# A minibinder against a winged helix-turn-helix regulator

The target was a winged helix-turn-helix transcriptional regulator from Ignavibacteria: MMENIRFFKALCDPNRLRILKMLQTRVLCVCELTEALGLAASTVSNHCKVLKEAGFLIEKKDGKWVNYGLNPAPADERIPRFLNELDFWLADKGDSIKWQETACRVDRNVICCR

The starting design was an 82-residue minibinder: GFDYAAFGRDVQENARTKAEFAAIVRRWGRRHPELGVTDKVVSASADLYFLVVNESGDPPSAEQLETLAIVTFKYALLFPNQ

Backbone model:
């Protein structure tokens, strides 16, 4: 029961579904996700932690950037089944194309000039 | 299709307990037989609702409740024996 609850709870936030859709397009850093969602960086970091702990994401540092990508080999076989149907999950909340396009557009070098 | 946003608003306005949430799920299931709302779906969605409500210090937003409905009801349609 705890394993089922953790899986479903991770998916019961609209911004976490949006993060998953964006990461289907490409690997993104916290800065890019924050810009895309218009949320506080701490809120986005928390969402990514919840998704990572549920097995959806892996974290990878690239110099000063903390990148997130979809876990290529999740232990929970429900994860790839859910992600394969992510457009179905998002159909009533907004356009999957919108989040796909947003993920292509955000650029950490513009957002985080350092 | 099913109006998940209206469901979320109904829950936000009318449920404060797990039992009240379950009653709302049953009511919407009767109005929307295509969803296949069984006693299993009612029980599973109520457990998830209880967890979501208890993990936050704030009442869940209508958008969060809409998302819970999407996850619960669409999952039940795709995986009916889960």
């Amino acid at each position: 029961m705890m394993e089922n609850i953790r899986f479903f709870k991770a998916l019961c936030d609209p911004n976490r579904l949006r993060i998953l859709k964006m990461l289907q397009t490409r690997v993104l850093c916290v800065c890019e996700l924050t810009e895309a969602l218009g949320l506080a960086a701490s809120t986005v970091s928390n969402h990514c932690k919840v998704l990572k702990e549920a097995g959806f994401l892996i974290e990878k540092k690239d110099g000063k950037w903390v990148n997130y990508g979809l876990n290529p080999a999740p232990a929970d076989e429900r994860i790839p089944r859910f992600l394969n149907e992510l457009d179905f999950w998002l159909a009533d909340k907004g356009d999957s194309i919108k989040w796909q396009e947003t993920a292509c557009r955000v650029d950490r070098n513009v957002i985080c000039c350092r | 299709g099913f109006d998940y946003a209206a469901f979320g608003r109904d829950v936000q306005e009318n449920a404060r307990t797990k039992a009240e949430f379950a009653a709302i799920v049953r009511r919407w299931g009767r109005r929307h037989p295509e969803l296949g709302v069984t006693d299993k779906v009612v029980s599973a969605s109520a457990d998830l609702y209880f967890l979501v409500v208890n993990e936050s210090g704030d009442p869940p937003s209508a958008e969060q409740l809409e998302t819970l409905a999407i996850v619960t009801f669409k999952y039940a349609l795709l995986f009916p024996n889960q």

The site had a largely nonpolar centre, made of target F8, L11, C12, P14, F88 and W89, and a charged rim that included K9, D13, R18, R81 and E85. The binder lay against it with helices 3 and 4. All structures here were computed, and each effect on binding was a prediction from a model's assessment of the interface, not a measurement.

## Helix 4 and the loop beyond it

The E66→L mutant was dropped, as it was predicted to bind worse than the starting design. Binder E66, on helix 4, had no consistent target partner, yet with leucine the binder could not be placed reliably. A lost negative charge may have mattered, but the contacts did not explain the result.

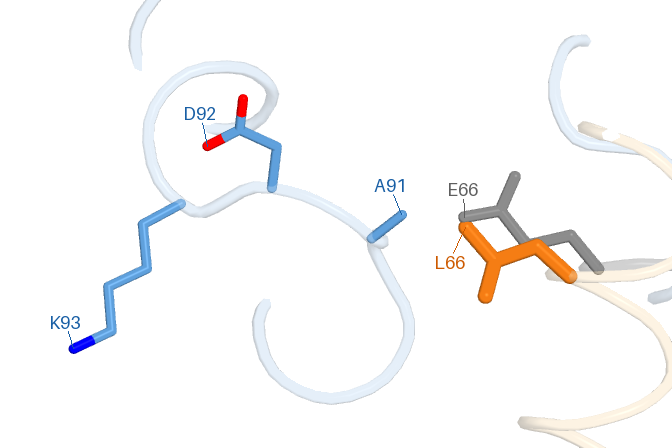
Binder E66→L with target A91, D92 and K93; the old side chain is gray, the new one orange and the target residues blue. Here and below, any dashes link polar atoms that lie close in one sampled model; a bond that most other predictions lack is treated as absent in the text.

Relative to the current lead, still the starting design, F79→Y gave an equivalent binder in the prediction. In the loop after helix 4, either ring rested against target R81, and the added hydroxyl found no partner. Binder L51 also lost touch with target K9. The mutation was not kept.

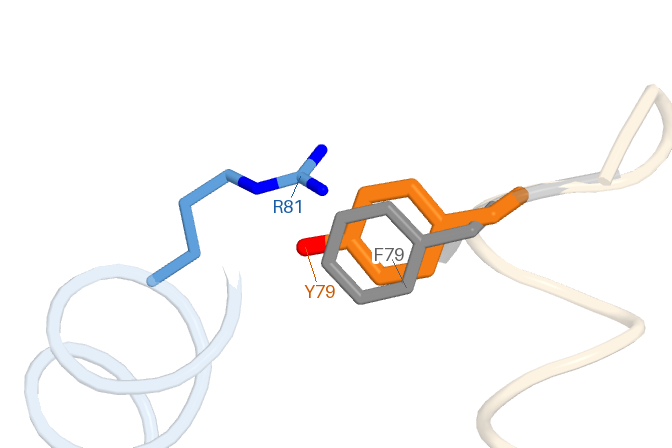
Binder F79→Y beside target R81.

When edited by F2→R + T67→I + K74→L, the binder was expected to bind less strongly, and its placement became uncertain. Binder F2, in the opening loop, had made no regular contact. On helix 4, T67 had sat against target C12, D13 and P14, while binder K74 had touched target F88 and W89 and hydrogen-bonded to the F88 backbone. A leucine side chain cannot form that bond, but no single mutation could be blamed.

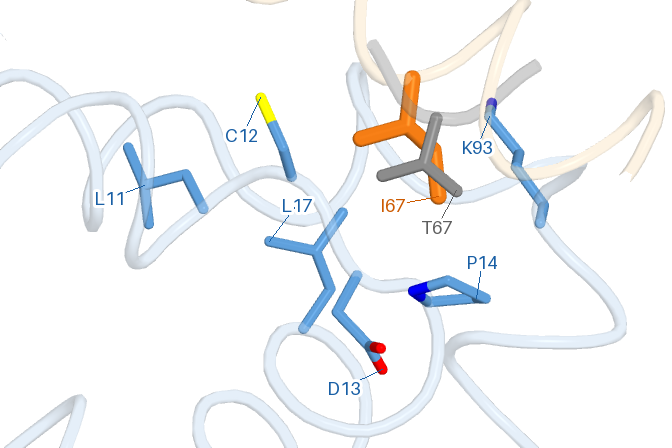
Binder T67→I with target L11, C12, D13, P14, L17 and K93.

The K74→T mutant brought no predicted gain or loss. The shorter threonine still touched target W89 but gave up F88 and its backbone hydrogen bond. Binder L51 and L78 also parted from target K9 and W89, respectively. The hydrogen bond thus seemed dispensable here, although the current lead kept its lysine.

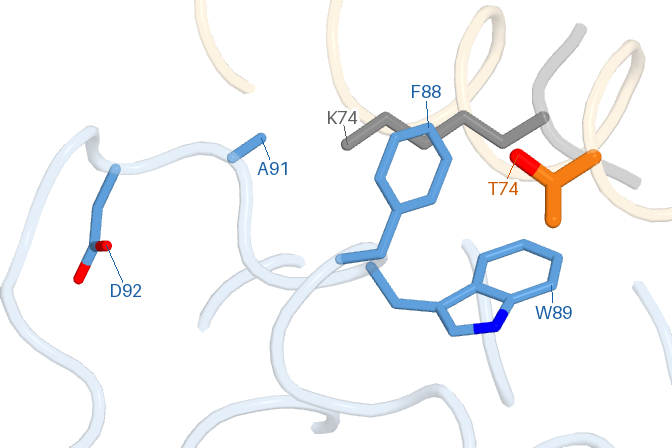
Binder K74→T with target F88, W89, A91 and D92.

Compared with the current lead, E63→K made a poorer predicted binder. Binder E63, early in helix 4, had leaned on target P14 and formed a salt bridge with target R18. Lysine yielded no trustworthy arrangement of the complex, plausibly because this position had lost the acid that complemented the arginine.

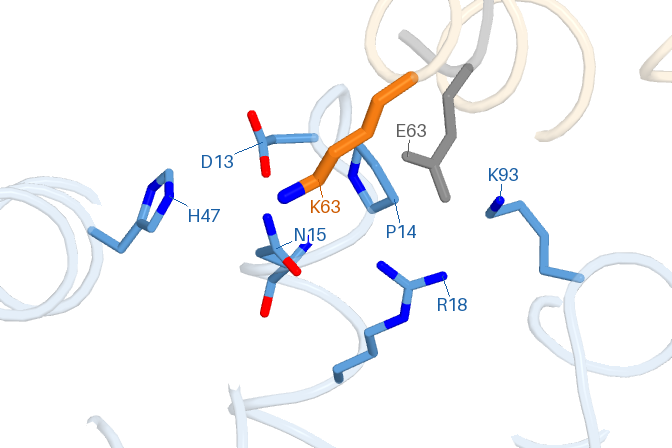
Binder E63→K, laid onto the earlier design's pose, with target residues including P14 and R18.

With L78→R, the binder was predicted to bind more strongly, and this mutant became the current lead. Late in helix 4, the position traded leucine's nonpolar contact with target W89 for a salt bridge to target E85, which suggested that a positive charge suited this edge. Binder Y75 also reached target F7, while binder L51 left target K9.

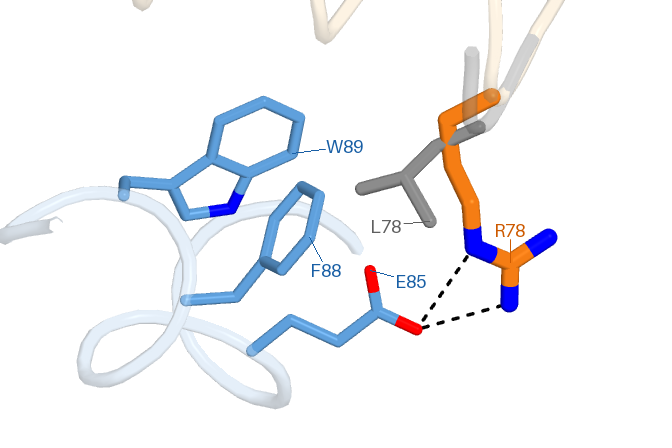
Binder L78→R with target E85, F88 and W89.

## Helix 1 and the start of helix 4

The A5→E mutant was set aside for weaker predicted binding. Binder A5, in helix 1, had no stable contact with the target, and the mutant's position was unresolved, so the contacts offered no explanation.

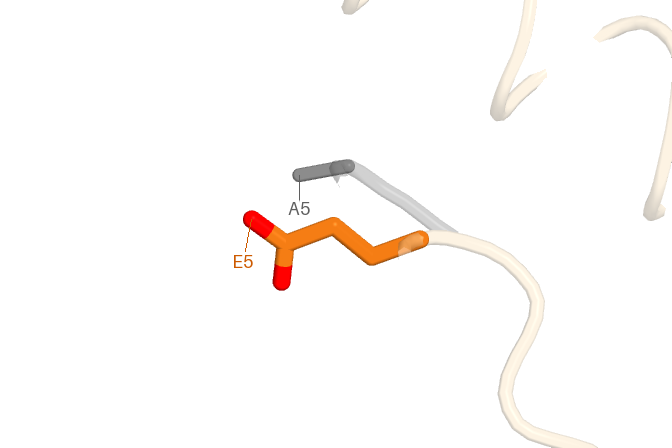
Binder A5→E, with no target residue near enough to draw.

Against the current lead, Q64→Y gave a poorer binder in the model. Binder Q64, on helix 4, had hydrogen-bonded to target D13, whereas the mutant had no dependable binding mode. A bulky ring probably could not reproduce the geometry of the glutamine amide.

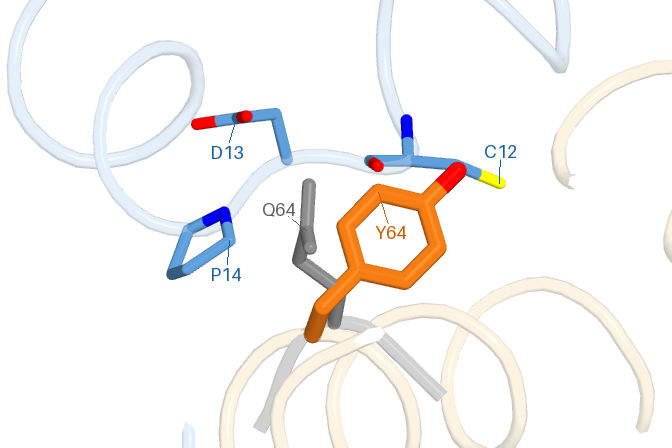
Binder Q64→Y with target C12, D13 and P14.

Edited by Q64→N, the binder was also expected to bind less strongly, again with uncertain placement. Asparagine kept the amide but was a methylene shorter. Together, the two mutants suggested that bonding to target D13 needed glutamine's reach as well as its polarity.

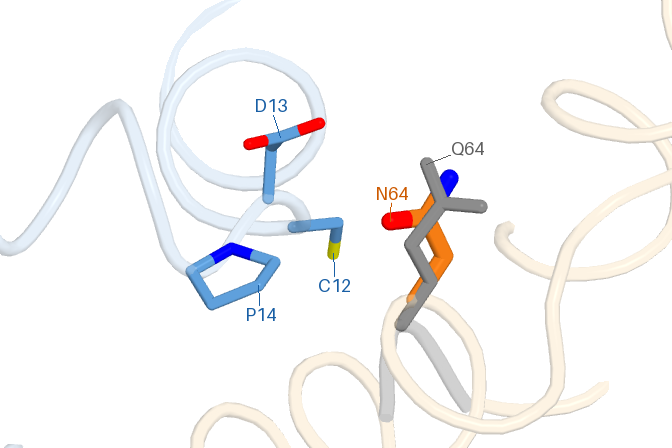
Binder Q64→N with target C12, D13 and P14.

The E63→A mutant was dropped, with far worse predicted binding. Alanine removed the carboxylate that had paired with target R18 and most of the side chain that had met target P14, and no reliable complex emerged. Since a neutral residue also fared badly, charge repulsion was unlikely to be the whole explanation for the lysine result.

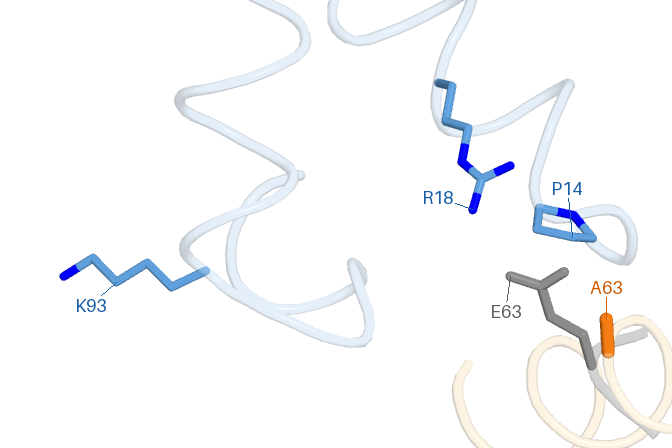
Binder E63→A with target P14, R18 and K93.

## The terminal loop and the face of helices 3 and 4

Relative to the current lead, which now carried R78, F79→Y made a better predicted binder and was kept. Phenylalanine had been touching target W89; tyrosine touched both W89 and R81 and hydrogen-bonded to target E85. Binder Q64 and R78 gained contact with target P14 and F88, respectively, while binder V71 lost target F8. The same mutation had been neutral beside L78, so the neighbouring arginine may have helped position the hydroxyl.

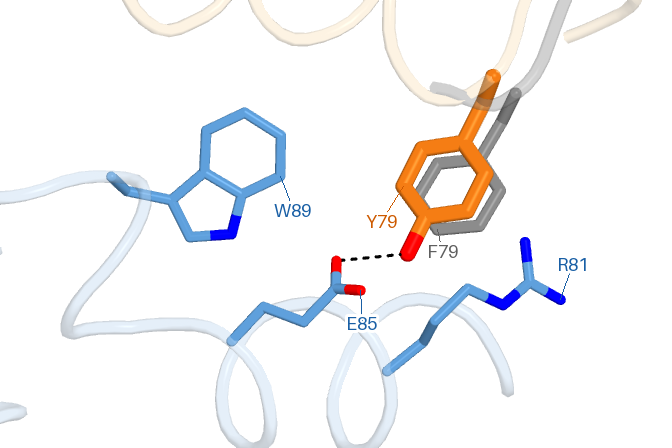
Binder F79→Y with target R81, E85 and W89.

With A44→K, the binder was expected to bind more strongly, and the mutation was carried forward. Neither residue at this helix 3 position made a lasting target contact, but the binder shifted. Its L51 met target N4 and its V52 met target F8 and K9, while its L48 left target K9 and C12 and its E55 stopped resting on K9. The benefit appeared indirect, and its cause remained unclear.

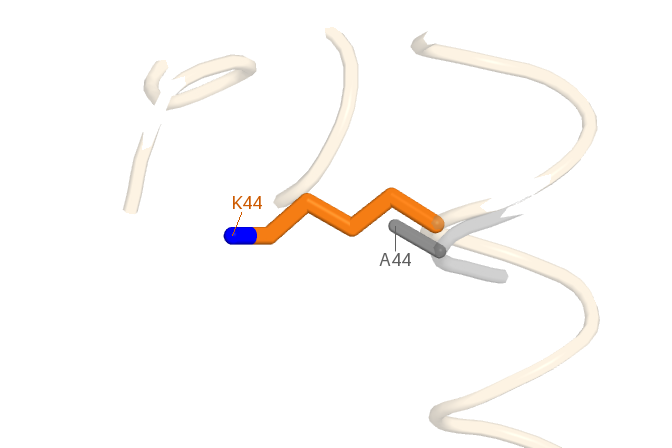
Binder A44→K, with the old binder laid onto the new pose and no target residue near enough to draw.

The T72→V mutant was discarded, being predicted to bind far worse. Binder T72, on helix 4, had touched target F8; valine made no consistent contact. The binder moved, reversing the contact changes that had accompanied A44→K. Because the two side chains are similar in size, threonine's hydroxyl may have helped sustain that arrangement.

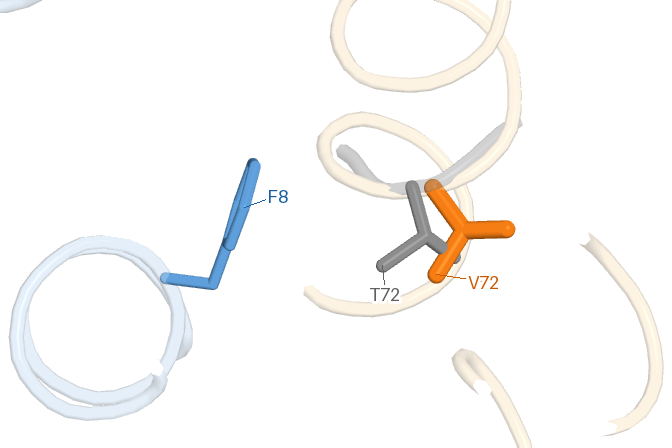
Binder T72→V beside target F8.

Compared with the current lead, L48→M + E63→S + E66→F made a far poorer predicted binder that could not be confidently placed. Binder L48, on helix 3, had contacted target F8, and binder E63 target P14, by now without the R18 salt bridge. Binder E66 had no regular partner. Removing either acid had hurt before, but the individual effects could not be separated here.

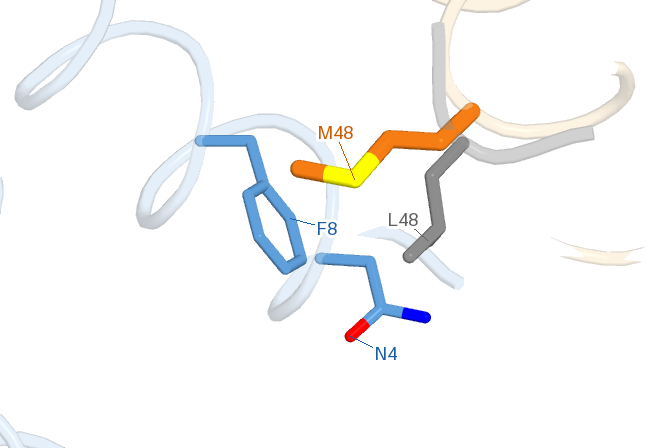
Binder L48→M, laid onto the earlier design's pose, with target N4 and F8.

Edited by V71→I, the binder was expected to bind far less strongly. Binder V71, midway along helix 4, had sat against target F8 and W89. Isoleucine kept F8, lost W89 and reached target L11, C12 and F82. The binder shifted: its L48 gained target I5 and K9 and its E63 regained target R18, but its L51 lost target N4 and its V52 lost target F8 and K9. An extra methyl group in the centre apparently displaced a better overall fit.

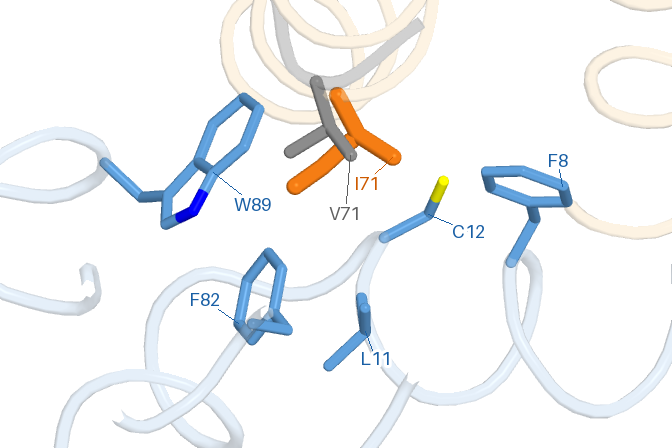
Binder V71→I with target F8, L11, C12, F82 and W89.

## The rim of the site

The P60→F + E66→D + R78→K mutant was a keeper, with better predicted binding. In the loop before helix 4, binder F60 reached target C12, where proline had made no stable contact. Binder D66 formed a salt bridge with target K93 that glutamate had lacked. Binder K78 preserved arginine's contacts with target E85 and F88, including the salt bridge. Elsewhere, binder D58 paired with target K9 and binder L51 left target N4. Both nonpolar contact and charge pairing could have helped, but no mutation could be credited alone.

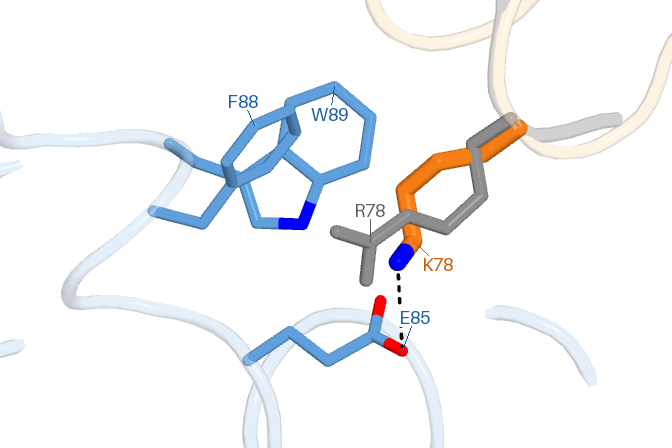
Binder R78→K with target E85, F88 and W89.

Relative to this new lead, I70→V gave an equivalent predicted binder and was not adopted. Binder I70, on helix 4, had only grazed target D92 and K93, so the smaller valine, which made no persistent contact, probably had little to lose.

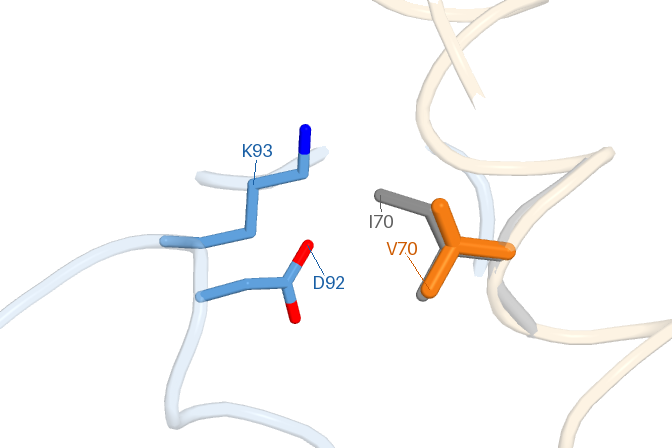
Binder I70→V with target D92 and K93.

With A5→E, the binder was expected to bind about as strongly as the current lead, which kept alanine. Binder A5 now brushed target D92, and glutamate lay against it, although two acids offer no charge complementarity. This mutation had been harmful earlier, so its effect evidently depended on the surrounding design.

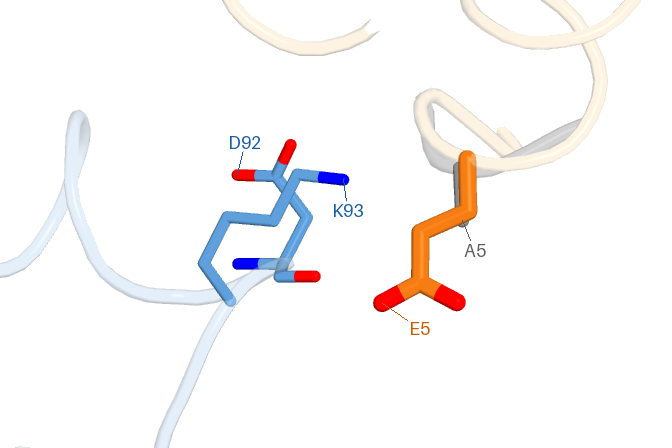
Binder A5→E with target D92 and K93.

The K78→R mutant showed no computed gain or loss, and lysine stayed. Arginine retained the salt bridge to target E85 but not the contact with target F88. Binder V52 left target F8, and binder D66 and K74 lost their salt bridges to target K93 and D92, respectively. Either positive side chain seemed adequate opposite E85.

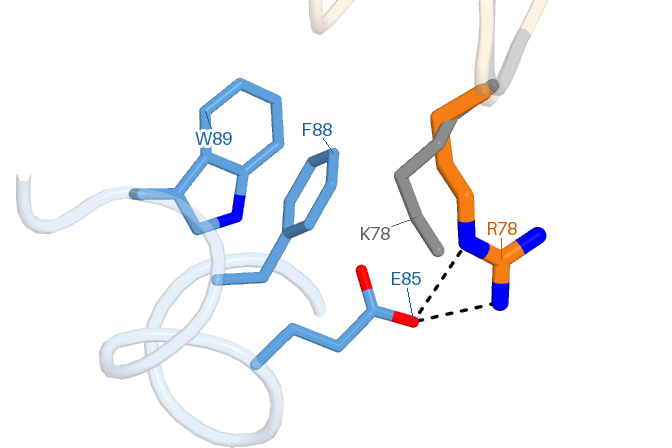
Binder K78→R with target E85, F88 and W89.

## The interface as a whole

The best design carried A44→K + P60→F + E66→D + L78→K + F79→Y. It had a confidently modelled interface and was predicted to bind far better than the start.

Its sequence was: GFDYAAFGRDVQENARTKAEFAAIVRRWGRRHPELGVTDKVVSKSADLYFLVVNESGDPFSAEQLDTLAIVTFKYALKYPNQ

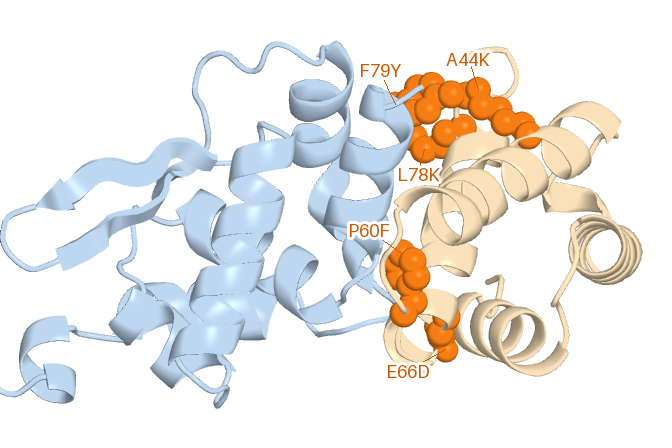
The final complex, with the target pale blue, the binder pale orange and the side chains that differ from the start as orange spheres.

The predictions favored a closely fitted centre, with binder L48, V52, L68, V71, T72 and Y75 around target F8, and binder F60 and T67 against target C12. Valine at binder position 71 and threonine at 72 were strongly preferred to the similar residues tried.

Around that centre, they favored polar side chains matched to the rim: binder E63 by target P14, glutamine at 64 for target D13, lysine or arginine at 78 for target E85, and tyrosine at 79 once its neighbour was basic. An acid at binder position 66 appeared to suit target K93, and binder K44 helped without a direct contact. Binder positions 70 and 74 tolerated the smaller residues tested.

The changes to avoid in the binder, by these predictions, were removing the acid at 63 or 66, altering the reach of Q64, enlarging V71 and replacing the hydroxyl of T72.